# Reading a minibinder's interface, swap by swap

The target is an antibiotic biosynthesis monooxygenase from Pseudonocardiales: MLLVCRFSVSPDDVPRFTDRAARALELLAAQPGCRGGEAGRAIEAPEQWVLTVRFDSVDAYRRALGPFPVREHVHPLLAEADTSTESTHETLLSVTPGGSAARHPSLLT

The starting design is a 64-residue minibinder: SMVVYEEGPGNGLPIAEAIARLYERRISEAPAYYIFEVEFEGRLYRVRVYYIPLMLSVLVTRLN

Predicted starting complex, target first:
């Protein structure tokens, strides 16, 4: 499961946003079934940011959102994400370095 | 499926009451979140509501 959240971040807010994103990623990465994540900024549109997090399943995502520290520090950040595009995705293909593409079954078909 | 969470044990505000008070709030836009205060059975509560992917988050803190 892929969480992809998009944000518009003004230059004055970058330090605060970066600190909030770092804490959110650390808290989520400590949860069972989280496989890590990243925050990035669009190279050609520097106010556009993305937060990406990988989970084993939708159920792993929902469980990772339960602990109080995640509720306190991650939920407010996720609520600020742009809702014009979908944020949650099935992982259908994956590749590890040096490996071949692994295909994953869909729950939607 | 919607998941609703409370903050801390011993909170006197039922989730159903928090949801009812949320529906009574007048918001002209579909906001990312709400923060509001509710009096229930003589106690004051802060209710924080976050709309996050695949989830409604409700955090309740007793203030008195």
């Amino acid at each position: 499961m892929l969480l992809v959240c998009r944000f518009s971040v003004s230059p004055d807010d970058v330090p605060r946003f970066t600190d909030r994103a770092a804490r959110a990623l650390e808290l989520l990465a400590a949860q069972p079934g989280c496989r890590g994540g990243e925050a990035g900024r669009a190279i050609e549109a520097p106010e556009q940011w993305v937060l990406t997090v990988r989970f084993d399943s939708v159920d792993a995502y929902r469980r990772a959102l339960g602990p109080f520290p995640v509720r306190e520090h991650v939920h407010p950040l996720l609520a600020e994400a742009d809702t014009s595009t979908e944020s949650t995705h099935e992982t259908l293909l994956s590749v590890t370095p040096g490996g071949s593409a692994a295909r994953h079954p869909s729950l939607l078909t | 499926s919607m998941v609703v969470y409370e903050e801390g044990p011993g909170n006197g505000l039922p989730i159903a009451e928090a949801i009812a008070r949320l529906y009574e709030r007048r918001i002209s836009e579909a906001p990312a979140y709400y923060i509001f205060e509710v009096e229930f059975e003589g106690r004051l509560y802060r209710v924080r509501v976050y709309y996050i992917p695949l989830m409604l988050s409700v955090l309740v803190t007793r203030l008195n």

The site is mostly helical. The target offers nonpolar and aromatic surface at Tyr61, Leu65, Phe68, His75, Pro76, Leu78 and Ala79, interspersed with charged residues such as Arg62, Arg71, Glu72 and Glu80. The binder meets it with several strands and a loop.

All structures and binding outcomes here are computed predictions, not measurements. Each candidate is built on the best design so far and compared with it.

## The N-terminus and the strands

Serine 1 to glycine: good idea or bad idea for binding? Neither, really, as predicted binding holds steady. The binder's Ser1 hydrogen-bonds to the target's Arg62, while glycine makes no lasting contact. That bond seems to be worth little, but with nothing gained, serine stays.

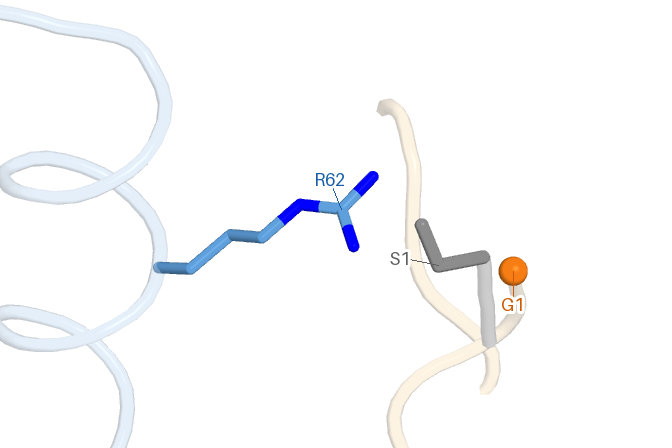
Serine 1 to glycine beside Arg62, with the old side chain in gray, the new residue in orange and the target in blue. Dashes in these pictures mark polar contacts in a single prediction; a bond that most other predictions lack is treated as absent in the text.

Is binding stronger or weaker with tyrosine 51 to valine? Neither; the predictions are about equal. On the binder's third strand, either residue only grazes the target's Ala79, so there is little direct contact to lose. The swap is set aside.

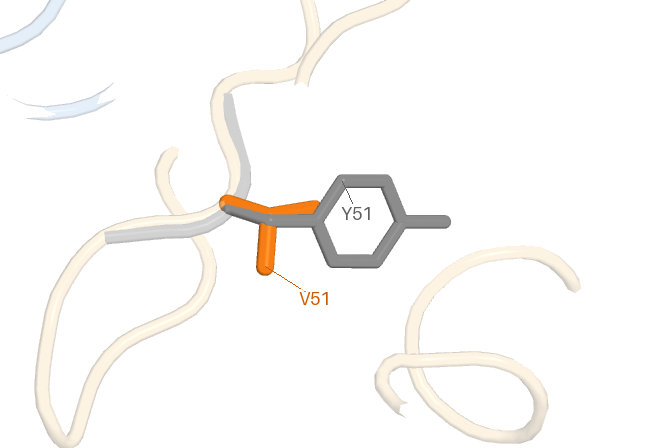
Tyrosine 51 to valine, with no target residue near enough to draw.

Does leucine 59 to tryptophan strengthen or weaken the complex? It does neither in the model, so leucine stays. This fourth-strand residue rests against the target's Arg71, and tryptophan also reaches Phe68. Elsewhere, binder Tyr5 picks up target His75, but binder Arg48 loses its salt bridge to target Glu72. The gains and the loss may cancel.

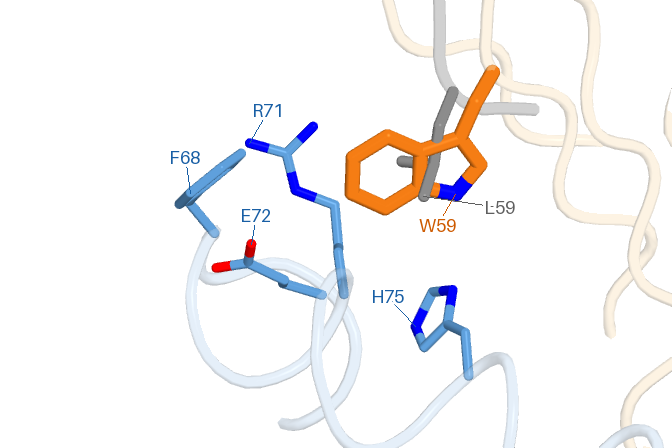
Leucine 59 to tryptophan, with the target's Phe68, Arg71, Glu72 and His75.

Is isoleucine 52 to tyrosine likely to strengthen binding? No, it is predicted to weaken it greatly. The binder's Ile52, on the third strand, nestles against the target's His75, Leu78 and Ala79. A long ring with a polar tip may not fit there, though the variant cannot be placed reliably enough to tell.

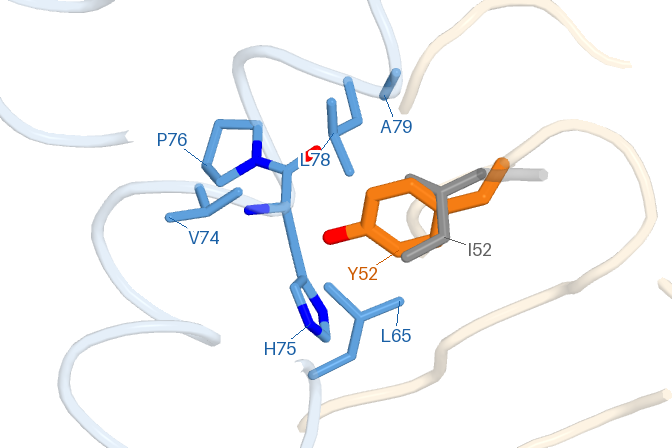
Isoleucine 52 to tyrosine, laid onto the earlier design's pose, near target residues including Leu65, His75, Leu78 and Ala79.

With glutamate 7 to tryptophan and valine 58 to aspartate, does the binder hold on more tightly or more loosely? Far more loosely, the prediction says, and its placement becomes uncertain. Beforehand, binder Glu7 lies against target Phe68, and binder Val58 just brushes target Arg71. Tryptophan could crowd the first strand's contacts, or aspartate, a poor strand former, could unsettle the fourth strand. The two effects cannot be separated.

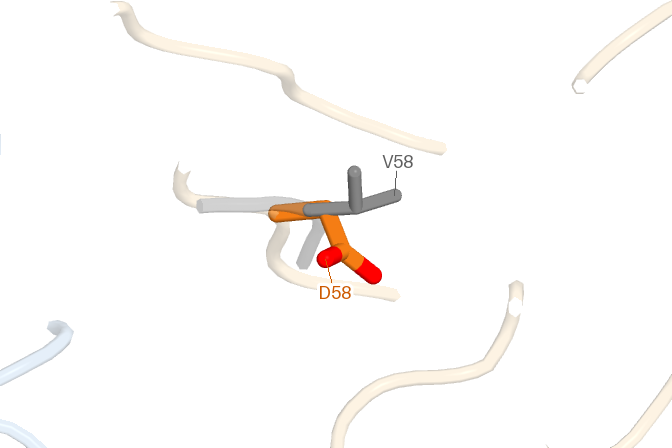
Valine 58 to aspartate, with no target residue within drawing range.

Would serine 1 to glutamine make the binder better? Probably, yes: predicted binding improves, and this becomes the best design so far. The hydrogen bond to the target's Arg62 gives way to packing against the same residue. Since glycine made no difference, the longer side chain's extra surface may matter more than serine's bond.

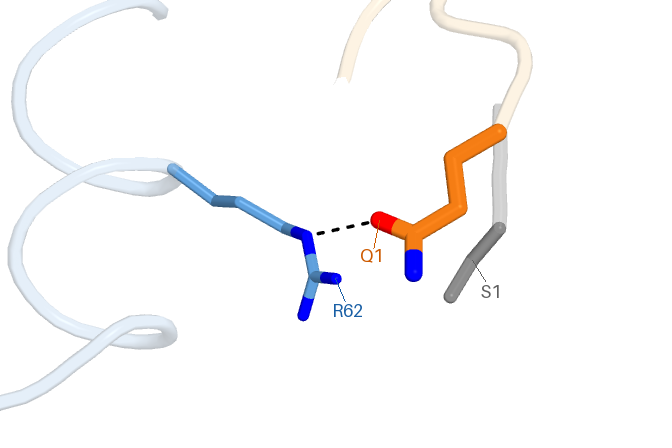
Serine 1 to glutamine, next to the target's Arg62.

## The periphery and the helix

Tyrosine 51 to valine, now with the binder's Gln1 in place: good idea or bad idea? Bad idea; predicted binding drops, and tyrosine stays. Both residues still only skim the target's Ala79, and binder Glu6 even gains a backbone hydrogen bond to target Arg71. The contacts don't explain the drop, but a swap that looks neutral in one sequence need not be neutral in the next.

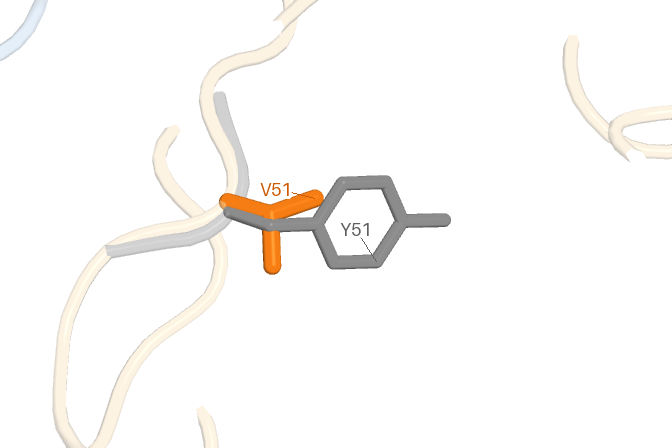
Tyrosine 51 to valine, with no target residue close enough to show.

Stronger or weaker: which describes binding after glutamate 29 to asparagine? Stronger, by the prediction, and the swap is carried forward. Position 29 lies in the binder's helix, where neither residue keeps contact with the target. Removing a negative charge might help indirectly, but the contacts offer no explanation.

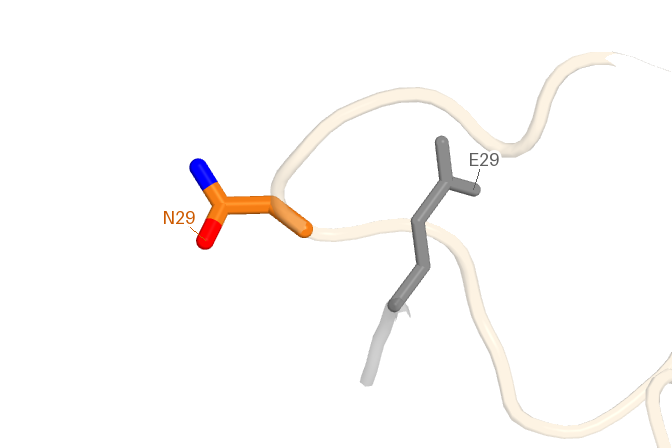
Glutamate 29 to asparagine, with the old binder laid onto the new pose and no target residue near enough to draw.

## Across the sheet and its loop

Does glutamate 7 to aspartate strengthen or weaken the complex? Neither, as computed, so glutamate remains. Both acids lean on the target's Phe68 and form a salt bridge with its Arg71, although aspartate also sits near the negative charge of its Glu72. The shorter side chain appears able to do the same job.

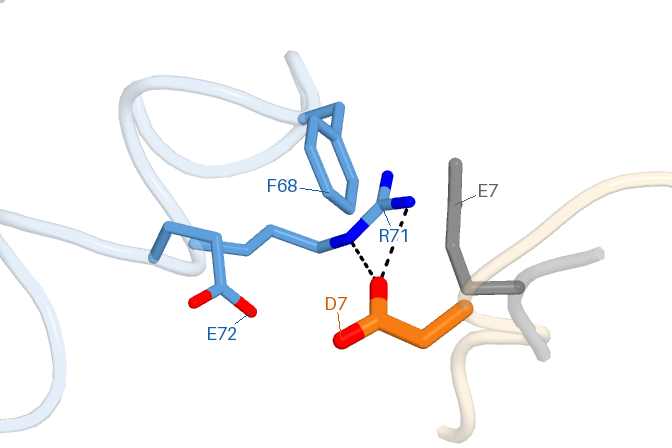
Glutamate 7 to aspartate, with the target's Phe68, Arg71 and Glu72.

Is leucine 54 to arginine likely to tighten binding? No, it is expected to loosen it. From the binder's loop, Leu54 touches the target's Tyr61 and Thr88. Arginine keeps Thr88, trades Tyr61 for the target's Val58, and brings a positive charge close to target Arg62. Contacts near the binder's N-terminus and first strand also shift. Repulsion and the lost aromatic contact are plausible costs.

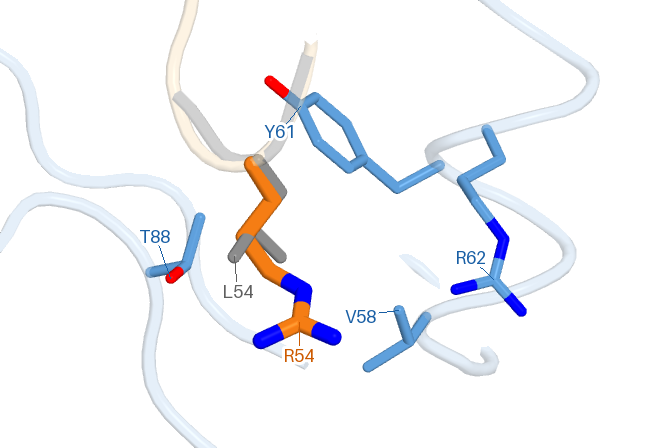
Leucine 54 to arginine, among the target's Val58, Tyr61, Arg62 and Thr88.

Do tyrosine 5 to phenylalanine and isoleucine 52 to phenylalanine give a tighter or a looser complex? A looser one, in the model. Without its hydroxyl, binder residue 5 loses a hydrogen bond to the backbone of target Leu65, while keeping the target's Gly66 and Arg71 and adding His75. Binder residue 52 exchanges target Ala79 for Leu65, and binder Pro53 leaves target Leu3. Either swap could be responsible.

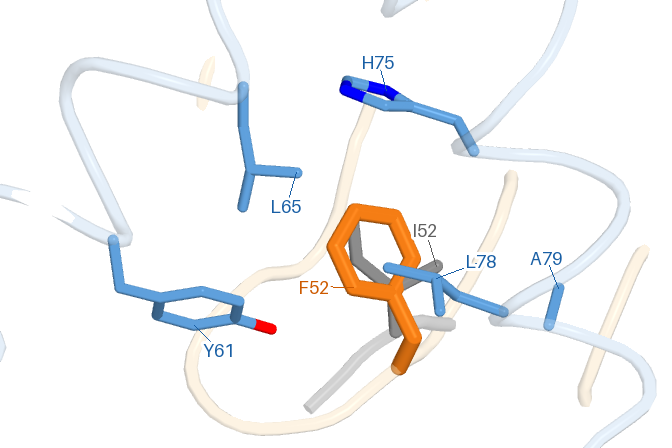
Isoleucine 52 to phenylalanine, with the target's Tyr61, Leu65, His75, Leu78 and Ala79.

Would arginine 48 to asparagine improve the binder? Probably not; predicted binding looks unchanged, and arginine is kept. The third strand loses its salt bridge to the target's Glu72, while binder Tyr33 settles against target Pro76. Either the new contact compensates, or the bridge contributes little, as is common for charge pairs exposed to water.

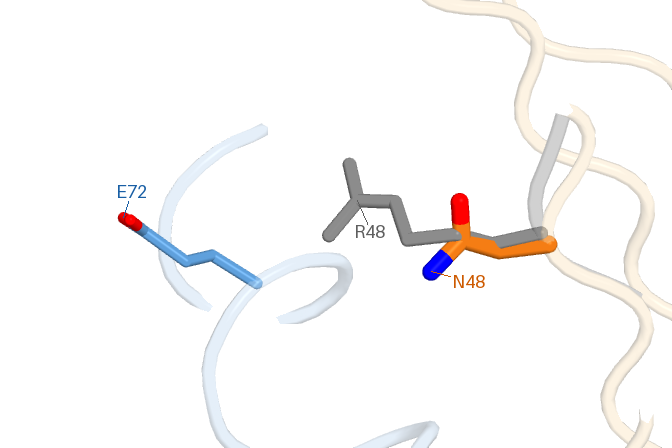
Arginine 48 to asparagine, opposite the target's Glu72.

Tyrosine 5 to phenylalanine with arginine 26 to asparagine: good idea or bad idea? Bad idea; computed affinity falls sharply. Binder residue 5 again gives up its bond to the target's Leu65 backbone and gains contact with its His75. In the binder's helix, residue 26 loses a faint touch on target Thr83. A new backbone bond from binder Glu6 to target Arg71 does not rescue the pair. Both candidates with Phe5 fare worse, which casts suspicion on that swap without isolating it.

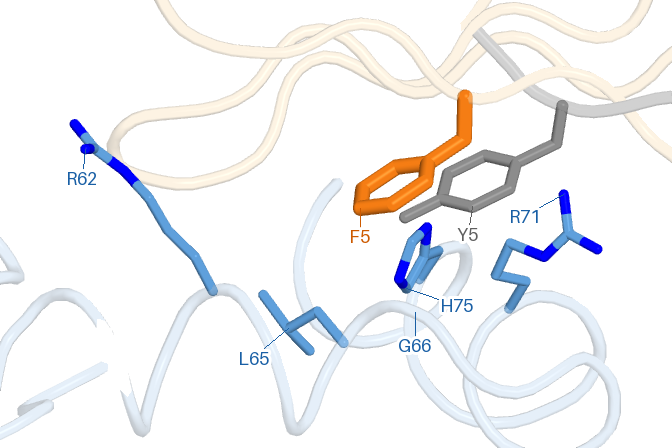
Tyrosine 5 to phenylalanine, with the target's Arg62, Leu65, Gly66, Arg71 and His75.

Is binding stronger or weaker with glutamate 6 to leucine and leucine 59 to tyrosine? Much weaker, according to the prediction. Binder residue 6 loses its slight contact with target Arg71, while Tyr59 stays against that arginine and hydrogen-bonds to target His75. However, the binder's Tyr5, Glu7 and Arg48 let go of the target's Gly66, Phe68 and Glu72, respectively. Whichever swap causes it, that disruption seems to outweigh the new bond.

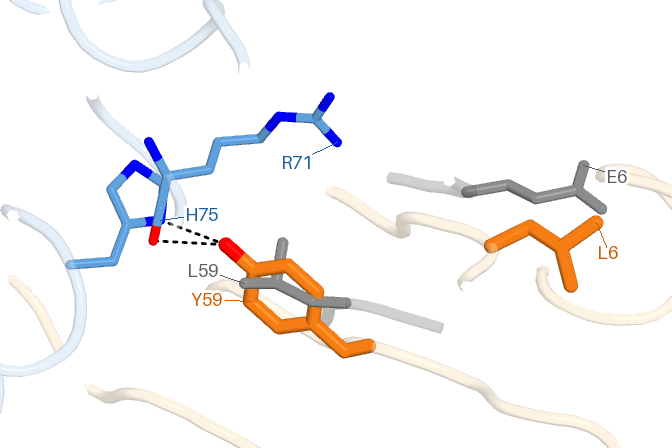
Leucine 59 to tyrosine and glutamate 6 to leucine, with the target's Arg71 and His75.

Does tyrosine 50 to tryptophan strengthen or weaken the complex? It weakens the modelled complex severely. On the binder's third strand, Tyr50 lies across the target's His75, Pro76 and Ala79. The double ring may be too bulky for that surface, but with no trustworthy structure for the variant, this is only an inference.

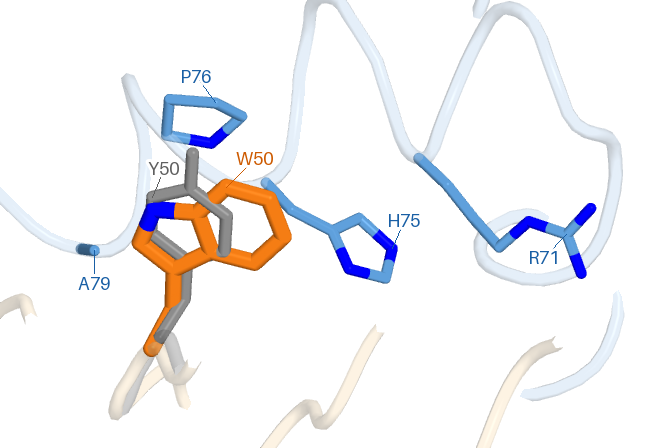
Tyrosine 50 to tryptophan, with the target's Arg71, His75, Pro76 and Ala79.

## The strands facing the target's helices

Are tyrosine 33 to lysine and tyrosine 51 to arginine likely to strengthen binding? Yes, the predicted gain is large, and both are carried forward. On the binder's second strand, Tyr33 has no stable partner, whereas lysine rests on the target's Ala79 and forms a salt bridge with its Glu80, despite the nearby positive charge of target Arg20. Binder Arg51, like the tyrosine before it, hardly reaches the target's Leu78 and Ala79. The bridge is an appealing explanation, but neither swap is tested alone.

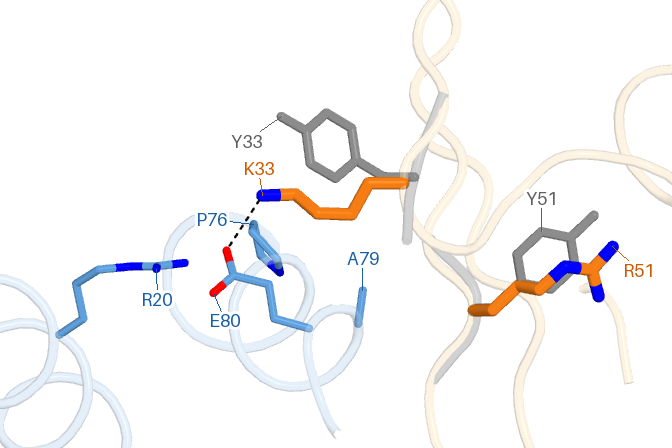
Tyrosine 33 to lysine and tyrosine 51 to arginine, with the target's Arg20, Pro76, Ala79 and Glu80.

With arginine 48 to histidine and leucine 59 to isoleucine, does the binder grip more tightly or more loosely? Neither; it is predicted to bind about as well, and the pair is not kept. Binder residue 48 again loses its bridge to target Glu72, while isoleucine preserves the contact with target Arg71. Binder Glu7 gains packing on that arginine and is no longer close to Glu72, which may offset the loss.

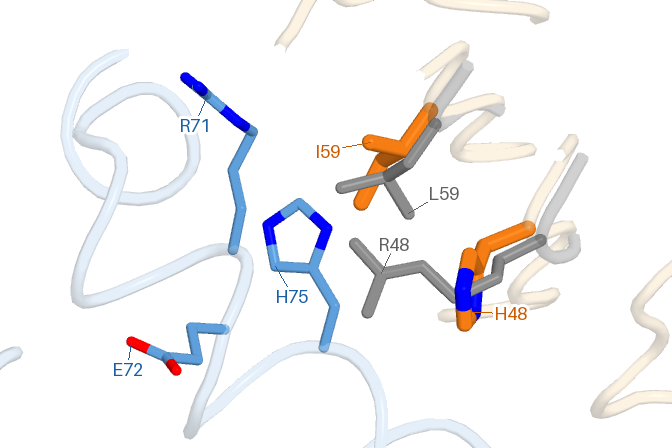
Leucine 59 to isoleucine and arginine 48 to histidine, with the target's Arg71, Glu72 and His75.

## The whole interface

The best design overall combines serine 1 to glutamine, glutamate 29 to asparagine, tyrosine 33 to lysine and tyrosine 51 to arginine. It ranks far above the start in predicted binding, and its interface is modelled with confidence.

Its sequence is: QMVVYEEGPGNGLPIAEAIARLYERRISNAPAKYIFEVEFEGRLYRVRVYRIPLMLSVLVTRLN

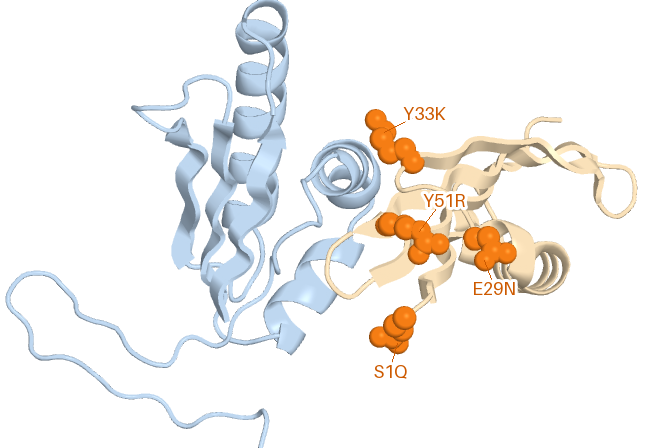
The final complex, with the target in pale blue, the binder in pale orange and side chains that differ from the start as orange spheres.

What does this target want from a binder? The predictions favor closely fitted packing, with the binder's Tyr50 and Ile52 covering the target's helical surface around His75 and Ala79. Next to them, the binder's Pro53 and Leu54 meet target Tyr61, its Met55 meets target Leu65, and its Ser57 hydrogen-bonds to target His75, though positions 53, 55 and 57 are never varied.

Around that center, the predictions favor keeping tyrosine at binder position 5, an acid at 7 near target Arg71, and a hydrophobic side chain at 59. They also favor lysine at 33, facing target Glu80, together with arginine at 51. The binder's Gln1 and Asn29 each help the ranking, although neither holds a steady contact in the final model, and its salt bridge from position 48 looks replaceable.

The predictions argue against larger rings at binder positions 50 and 52, and against a positive charge at 54 beside target Arg62. They also suggest caution with paired swaps involving the first strand, where a new contact can come at the expense of existing ones.